Interviewer: The target is a C2H2-type domain-containing protein from Actinomycetes: MTDEAARWDRYATLLPPAEAQEFTDCRQIGEQEAGLDLLVTTLLKHRVPISDTTRAEIAVAAEEWGVWGTLAPDLGRCVDGGPGDGSLKLIEQADAVRADPFVVVPWLACPRCDRTLARMHHREGWGDHSLGAIRYVLSDGDAPVGLFDRETLWDAVTELRSPCGRFAREPRY

The starting binder is a nanobody: QLQLVESGGGLVQAGGSMRLSCAASRNIEAMMNGWHRQAPGKQRELVAKILADYIEYADSVKGRFTISRDNTKNTVYLQMNSLKVEDTAVYYCAAFLPMIGEYYWGQGTQVTVSS

Predicted starting complex, target first:
Amino acid sequence: MTDEAARWDRYATLLPPAEAQEFTDCRQIGEQEAGLDLLVTTLLKHRVPISDTTRAEIAVAAEEWGVWGTLAPDLGRCVDGGPGDGSLKLIEQADAVRADPFVVVPWLACPRCDRTLARMHHREGWGDHSLGAIRYVLSDGDAPVGLFDRETLWDAVTELRSPCGRFAREPRY
Amino acid sequence: QLQLVESGGGLVQAGGSMRLSCAASRNIEAMMNGWHRQAPGKQRELVAKILADYIEYADSVKGRFTISRDNTKNTVYLQMNSLKVEDTAVYYCAAFLPMIGEYYWGQGTQVTVSS
């Protein structure tokens, strides 16, 4: 079973049986974009509580499949189910940071420490930025510590949510 | 916190070559790094910048200058070939920290191109 299949099986448990089957079918036939739309729409319609961790994971899947921009408003409106396992959280509306030719938008955080993951976009000539991020920047406070692309996005999320904070981490050179 | 130290500058004849180095005090892989220069009485201008596989050059140095970096040594390089008198300037290493939106600068190294 692929990592994607395992994640989708977990999300399917949040849905009524008919929608769960349709969601699963979308993955099996290569229609992940439609499946993610169904997931978010159904969670919102039925007012299904989702944890901070689950909300953030769905956001990562949406980014992976190129639909984060479309789904973000509705995903943000889904009912809050608390912190979950406390390993991951979406950053609420954050100010973009301009670094010509790039625009950097903070996106995900570890709730236990200062680690964040930001989406980096190429600034377009007409004042906006590219629809999809071209890179993802992992930071520890203001210090960038990793640079990732779409193919390594889930690796970045794993690094972001790895055990951190003062109990598991020691300063080393 | 982040410190950048340039080296490699000096005097060179027109048509010659020179390589500048910029040693960083910590890992630079996730930073945008660059070289800027300032001639006497002029504003500081971009020469080259690099982030992962993205590289940009000022028009005046395209084909003559090459930026590169070695992440294992936390060092950024500027190879300058076919130098001209108008390349005379103080060259500054820069790093951009995306989460705070600010540049950090080295102290600069003088490059003087004699005719």
């Amino acid at each position: 079973m692929t990592d994607e299949a395992a994640r989708w099986d977990r999300y399917a448990t949040l849905l009524p049986p008919a929608e769960a089957q349709e969601f699963t079918d979308c993955r099996q036939i290569g229609e992940q974009e439609a499946g993610l739309d169904l997931l978010v729409t159904t969670l919102l319609k039925h007012r299904v509580p989702i944890s901070d961790t689950t909300r953030a994971e769905i956001a990562v899947a949406a980014e992976e499949w190129g639909v984060w921009g479309t789904l973000a408003p509705d995903l943000g409106r889904c009912v809050d189910g608390g912190p979950g396992d406390g390993s991951l959280k979406l950053i609420e509306q954050a100010d973009a940071v301009r670094a010509d030719p790039f625009v950097v938008v903070p996106w995900l955080a570890c709730p236990r420490c200062d680690r964040t993951l930001a989406r980096m976009h190429h600034r377009e000539g007409w004042g906006d930025h590219s629809l999809g991020a071209i890179r993802y920047v992992l930071s520890d406070g203001d210090a960038p510590v990793g640079l990732f692309d779409r193919e390594t996005l889930w690796d970045a999320v794993t690094e972001l949510r790895s055990p951190c904070g003062r109990f598991a981490r020691e300063p080393r050179y | 916190q982040l410190q950048l130290v340039e080296s490699g500058g000096g005097l060179v004849q027109a048509g010659g070559s020179m390589r500048l180095s910029c040693a960083a005090s910590r890992n630079i892989e996730a930073m945008m790094n660059g070289w800027h220069r300032q001639a006497p009485g002029k504003q500081r201008e971009l020469v080259a910048k690099i982030l992962a596989d993205y590289i940009e050059y000022a028009d005046s140095v395209k084909g003559r200058f090459t930026i590169s970096r070695d992440n294992t040594k936390n060092t950024v390089y500027l190879q300058m070939n076919s130098l001209k008198v108008e390349d005379t300037a103080v060259y500054y290493c820069a790093a951009f920290l995306p989460m705070i939106g600010e540049y950090y600068w080295g102290q600069g190294t003088q490059v003087t191109v004699s005719s």

How does it sit on the target?

Designer: It has no reliable pose. Every structure and binding outcome here is computed from modelled complexes, with nothing measured. Residues are numbered sequentially along each chain, without an antibody numbering scheme.

Interviewer: Each mutant is made from, and compared with, the best design so far, the incumbent. What does M31Y do in the binder's CDR1 loop?

Designer: It is predicted to boost binding and becomes the incumbent. The binder now has a defined pose, with Y31 against target P144. A flat aromatic ring plausibly suits the face of that proline better than flexible methionine does.

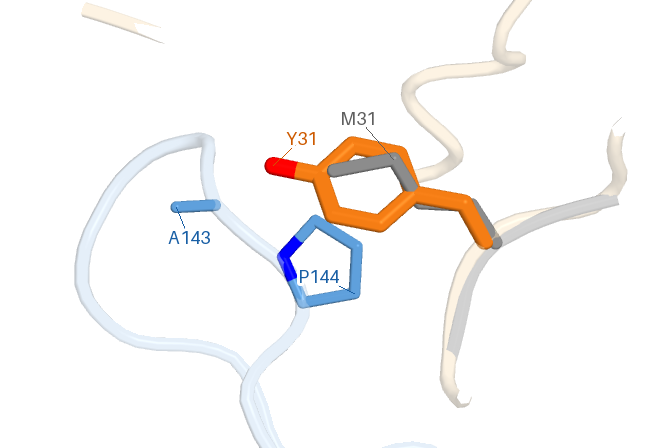
M31Y beside target A143 and P144, with the old side chain gray, the new one orange and target residues blue. In every panel, a dashed line is a polar contact in that particular model; the text follows the consensus of the predictions, so the two can differ.

Interviewer: And F96S, in CDR3?

Designer: Predicted binding is essentially unchanged, so the incumbent stays. F96 rests on target A99, while serine makes no lasting contact, suggesting that this packing contributes little here.

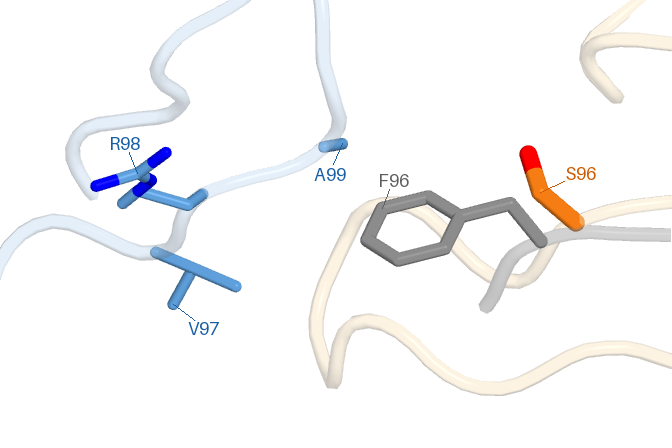
F96S with target V97, R98 and A99.

Interviewer: What about G101M, in the same loop?

Designer: That is predicted to diminish binding sharply. G101 only grazes target V97, and with methionine the pose becomes uncertain. The contacts don't reveal why.

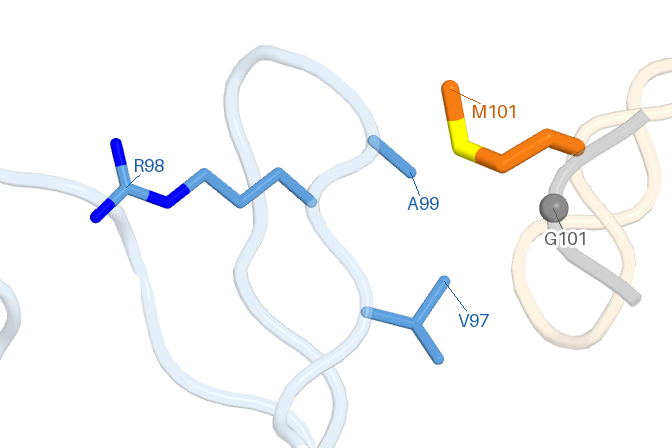
G101M near target V97, R98 and A99.

Interviewer: Y31K together with P98M?

Designer: The pair is predicted to diminish binding greatly. In the incumbent, Y31 lies on target P144 and CDR3's P98 on target V104; the mutant has no dependable pose. Either swap could be responsible.

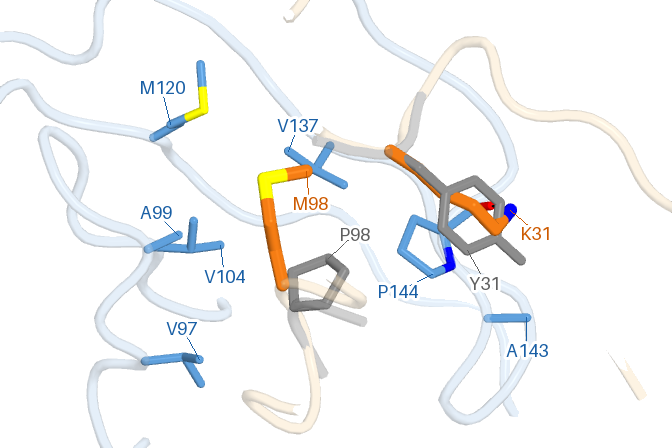
P98M and Y31K with target residues including V104 and P144.

Interviewer: How does Y54N fare, in CDR2?

Designer: Predicted binding is much diminished. Y54 covers target P101 and F102, and with asparagine the binder has no clear placement. A small polar amide probably cannot replace a broad ring against those nonpolar side chains.

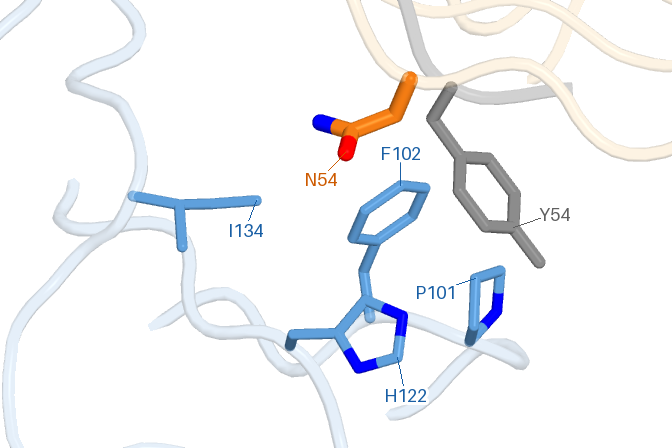
Y54N with target P101, F102, H122 and I134.

Interviewer: M32R in CDR1, plus M99V in CDR3?

Designer: These are predicted to diminish binding severely, leaving no reliable pose. M32 nestles against target A99 and F102, while M99 just brushes target P106, T116, S139 and D142. Arginine's charge may suit that nonpolar spot poorly, but neither swap is isolated.

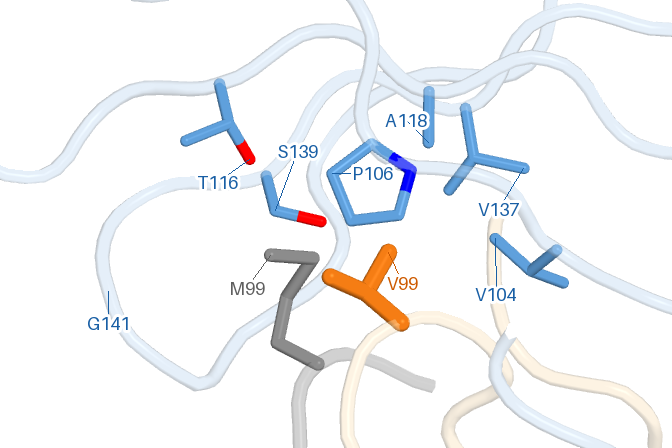
M99V among target residues including P106, T116 and S139.

Interviewer: What happens with A52I, in CDR2?

Designer: It is predicted to diminish binding. Alanine hardly reaches target R135 and L147, whereas isoleucine presses on both. The extra contact doesn't pay, perhaps because it offers nothing to arginine's charge.

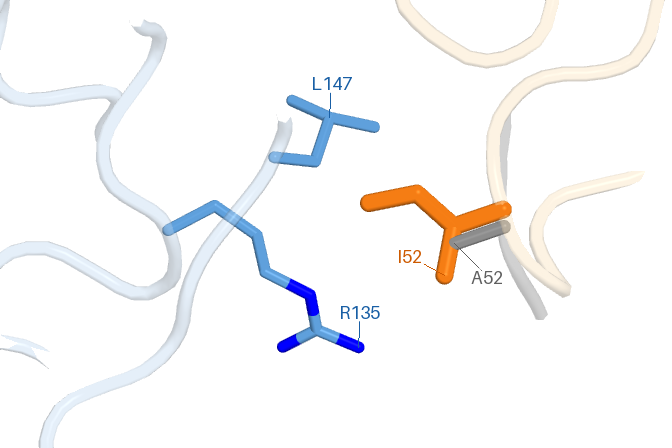
A52I beside target R135 and L147.

Interviewer: And P98V?

Designer: This swap is predicted to boost binding, and it joins Y31 in the incumbent. Proline lies against target V104; valine keeps that contact and adds target A99, M120 and V137. Its branched side chain seems to fill this hydrophobic patch better.

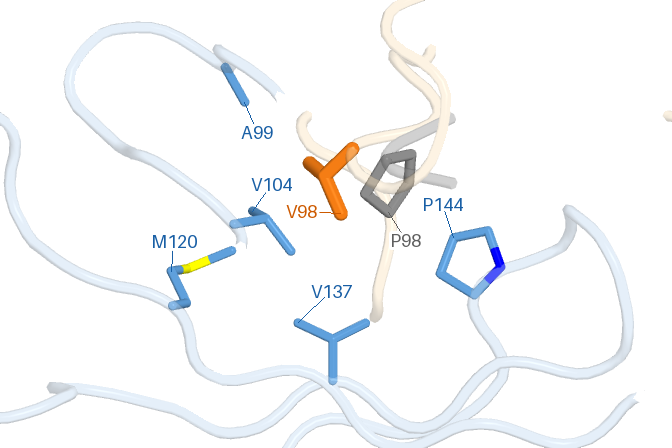
P98V with target A99, V104, M120, V137 and P144.

Interviewer: A52V combined with L97N, in CDR3?

Designer: Together they are predicted to boost binding, and both carry forward. L97 leans on target D142, whereas N97 hydrogen-bonds to that residue's backbone and meets target P144. V52 sits against target R135 and L147, which alanine only skims.

Elsewhere, binder M99 gains target V104, but binder M32 loses target A99, V98 loses target M120, and D53 loses its salt bridge to target R135. The new hydrogen bond may drive the gain, though neither swap can be credited alone.

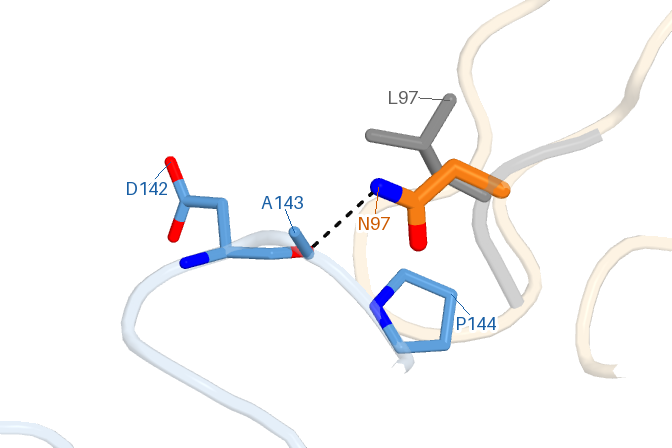
L97N alongside target D142, A143 and P144.

Interviewer: K49Q and L51W, both in CDR2?

Designer: They are predicted to diminish binding markedly. Glutamine drops K49's hydrogen bond to the backbone of target D100. W51 touches target F102 and M120 as leucine does, but binder M32 loses target F102. The missing bond, crowding by tryptophan, or both could explain it.

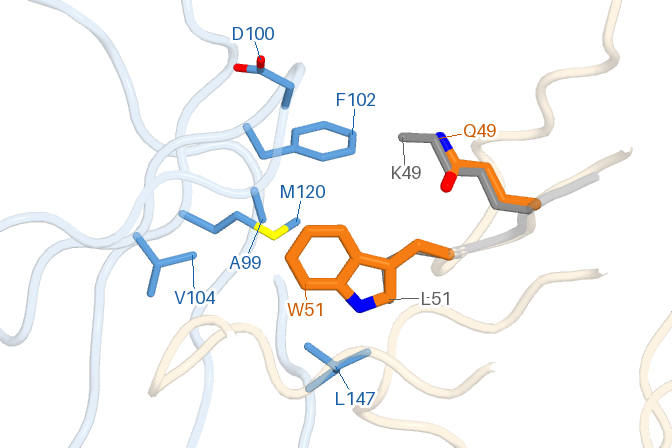
L51W and K49Q with target residues including D100, F102 and M120.

Interviewer: What of Y31F with G101L?

Designer: Predicted binding holds about level, so neither is kept. F31 retains tyrosine's contact with target P144. L101 settles on target V97 and A99, going beyond glycine's light touch, while binder K49 loses its backbone bond. Gains and losses may cancel.

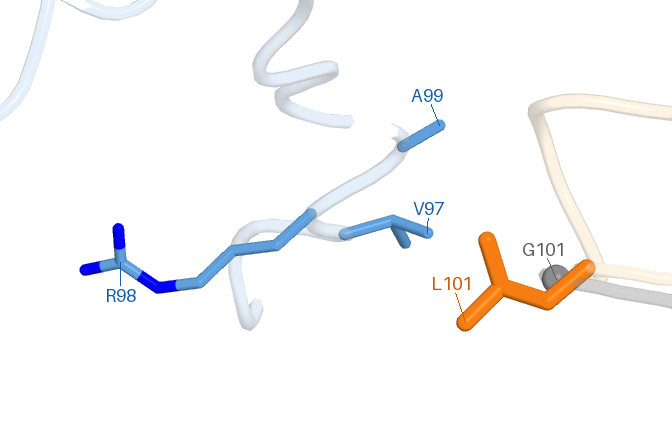
G101L near target V97, R98 and A99.

Interviewer: And V98D?

Designer: It is predicted to diminish binding. Aspartate keeps target A99 and hydrogen-bonds to the backbone of target D100, but gives up target V104. The pose shifts, separating binder M32, K49 and L51 from target F102, D100 and M120, respectively. A charge appears ill suited to this hydrophobic patch.

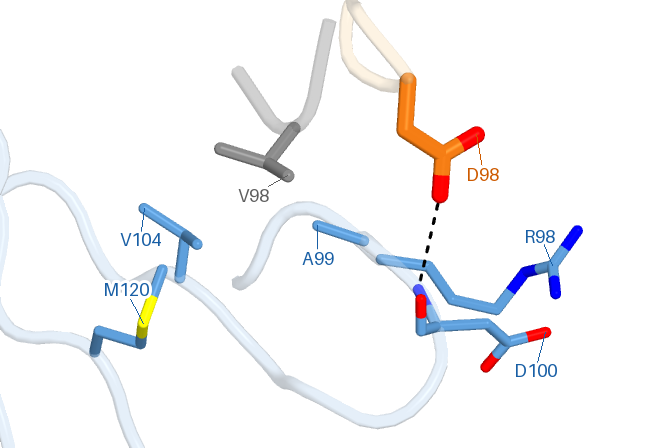
V98D with target R98, A99, D100, V104 and M120.

Interviewer: What does V52D do?

Designer: Aspartate here is predicted to boost binding, making this mutant the incumbent. Valine simply rests against target R135 and L147; D52 keeps the leucine contact and forms a salt bridge with the arginine. Binder D53 regains its own bridge to that arginine, while binder V98 and M99 pick up target V137 and S139, respectively. Matching charges is the likely benefit.

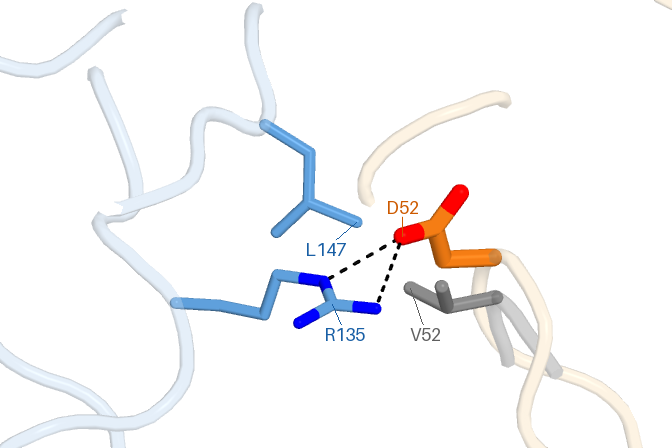
V52D beside target R135 and L147.

Interviewer: F96K paired with G101M?

Designer: Predicted binding is diminished. K96 trades phenylalanine's packing on target A99 for a faint touch on target D100. M101 reaches target V97, R98 and A99, well beyond glycine, but binder V98 loses target V137 and binder M99 loses target S139 and P144. The loop may be gaining at its edge at the expense of its centre.

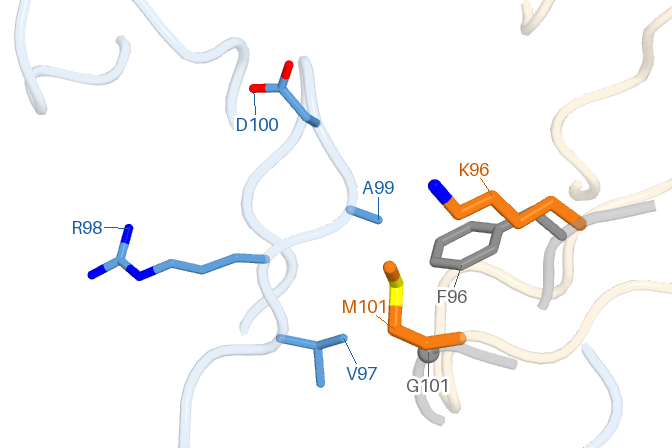
G101M and F96K with target V97, R98, A99 and D100.

Interviewer: How about D52V with V98P?

Designer: Returning to those earlier residues is predicted to diminish binding. V52 touches target R135 without a salt bridge. P98 only skims the surface, where V98 fits against target A99, V104, M120 and V137. This agrees with the earlier single swaps at both positions.

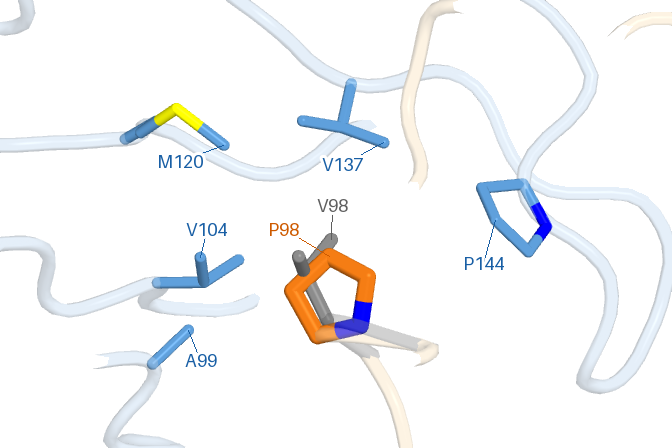
V98P with target A99, V104, M120, V137 and P144.

Interviewer: L51K plus V98T?

Designer: That combination is predicted to diminish binding heavily, and no trustworthy pose remains. L51 normally lies on target F102 and M120, next to the patch under V98. Both swaps bring polarity to a nonpolar surface, a plausible cause, though their shares are unknown.

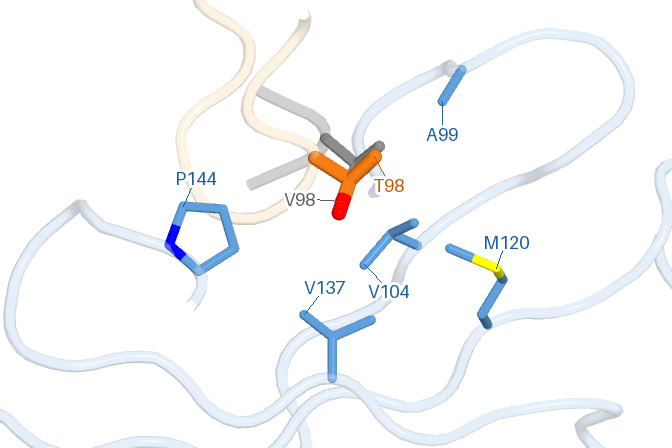
V98T laid onto the earlier design's pose, with target A99, V104, M120, V137 and P144.

Interviewer: M32Y and D52Y?

Designer: The two tyrosines are predicted to diminish binding steeply. Y32 keeps methionine's contacts with target A99 and F102 and adds a hydrogen bond to the backbone of target D100. Y52 lies against target R135 and L147 but cannot make aspartate's salt bridge. That loss may matter, as may the bulk at either position.

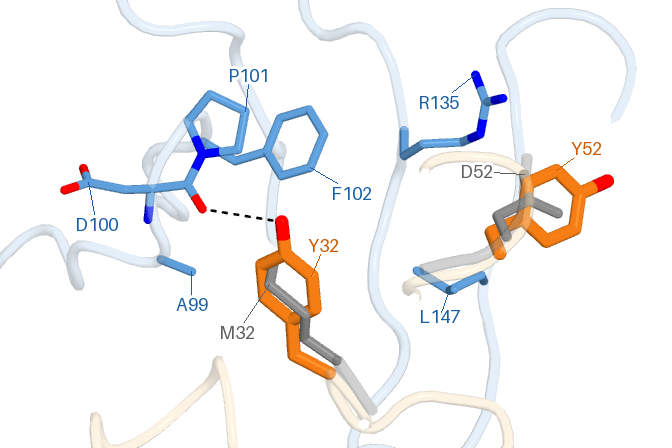
M32Y and D52Y with target residues including D100, F102, R135 and L147.

Interviewer: And Y31L?

Designer: Leucine is predicted to diminish binding greatly. It still meets target P144, while binder M99 loses target S139. Those contacts hardly explain so large a drop, but a preference for an aromatic ring fits all the swaps at position 31.

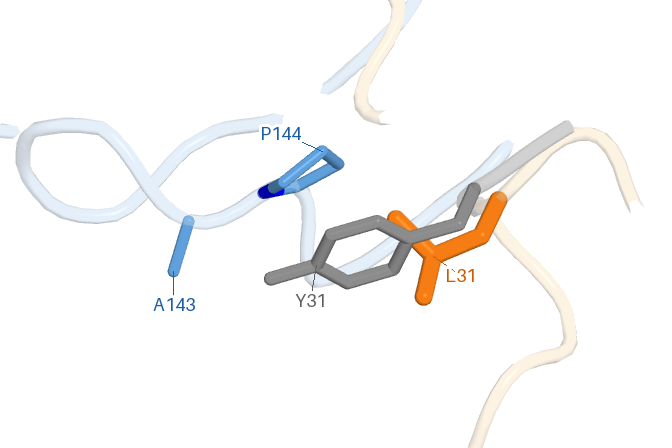
Y31L beside target A143 and P144.

Interviewer: Which design comes out best overall?

Designer: The one carrying M31Y, A52D, L97N and P98V relative to the start: QLQLVESGGGLVQAGGSMRLSCAASRNIEAYMNGWHRQAPGKQRELVAKILDDYIEYADSVKGRFTISRDNTKNTVYLQMNSLKVEDTAVYYCAAFNVMIGEYYWGQGTQVTVSS

Together these swaps are predicted to boost binding greatly, and the interface is modelled with confidence.

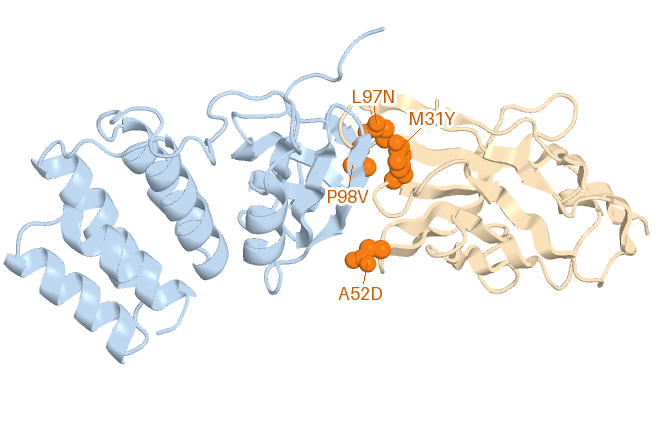
The whole final complex, with the target pale blue, the binder pale orange and side chains that differ from the start as orange spheres.

Interviewer: So what does this target want from a binder?

Designer: The predictions favor nonpolar side chains across its exposed strands. Binder position 98 suits a compact valine against target A99, V104, M120 and V137. Binder M32, L51 and Y54 surround target F102, and binder M99 spans target A118, V137, S139 and P144. An aromatic ring is favored at binder position 31, over target P144, and at 54.

Around that core, they favor specific polar partners: binder D52 and D53 for target R135, binder N97 for the backbone of target D142, and binder K49 for the backbone of target D100. The evidence for those backbone bonds comes from mutants with other changes, so it is less certain.

They disfavor charge at binder position 98, and probably at 32 and 51, along with losing the rings at 31 or 54 and putting bulky side chains at 52. Enlarging binder G101 brings no predicted gain in any mutant, even when it adds contacts.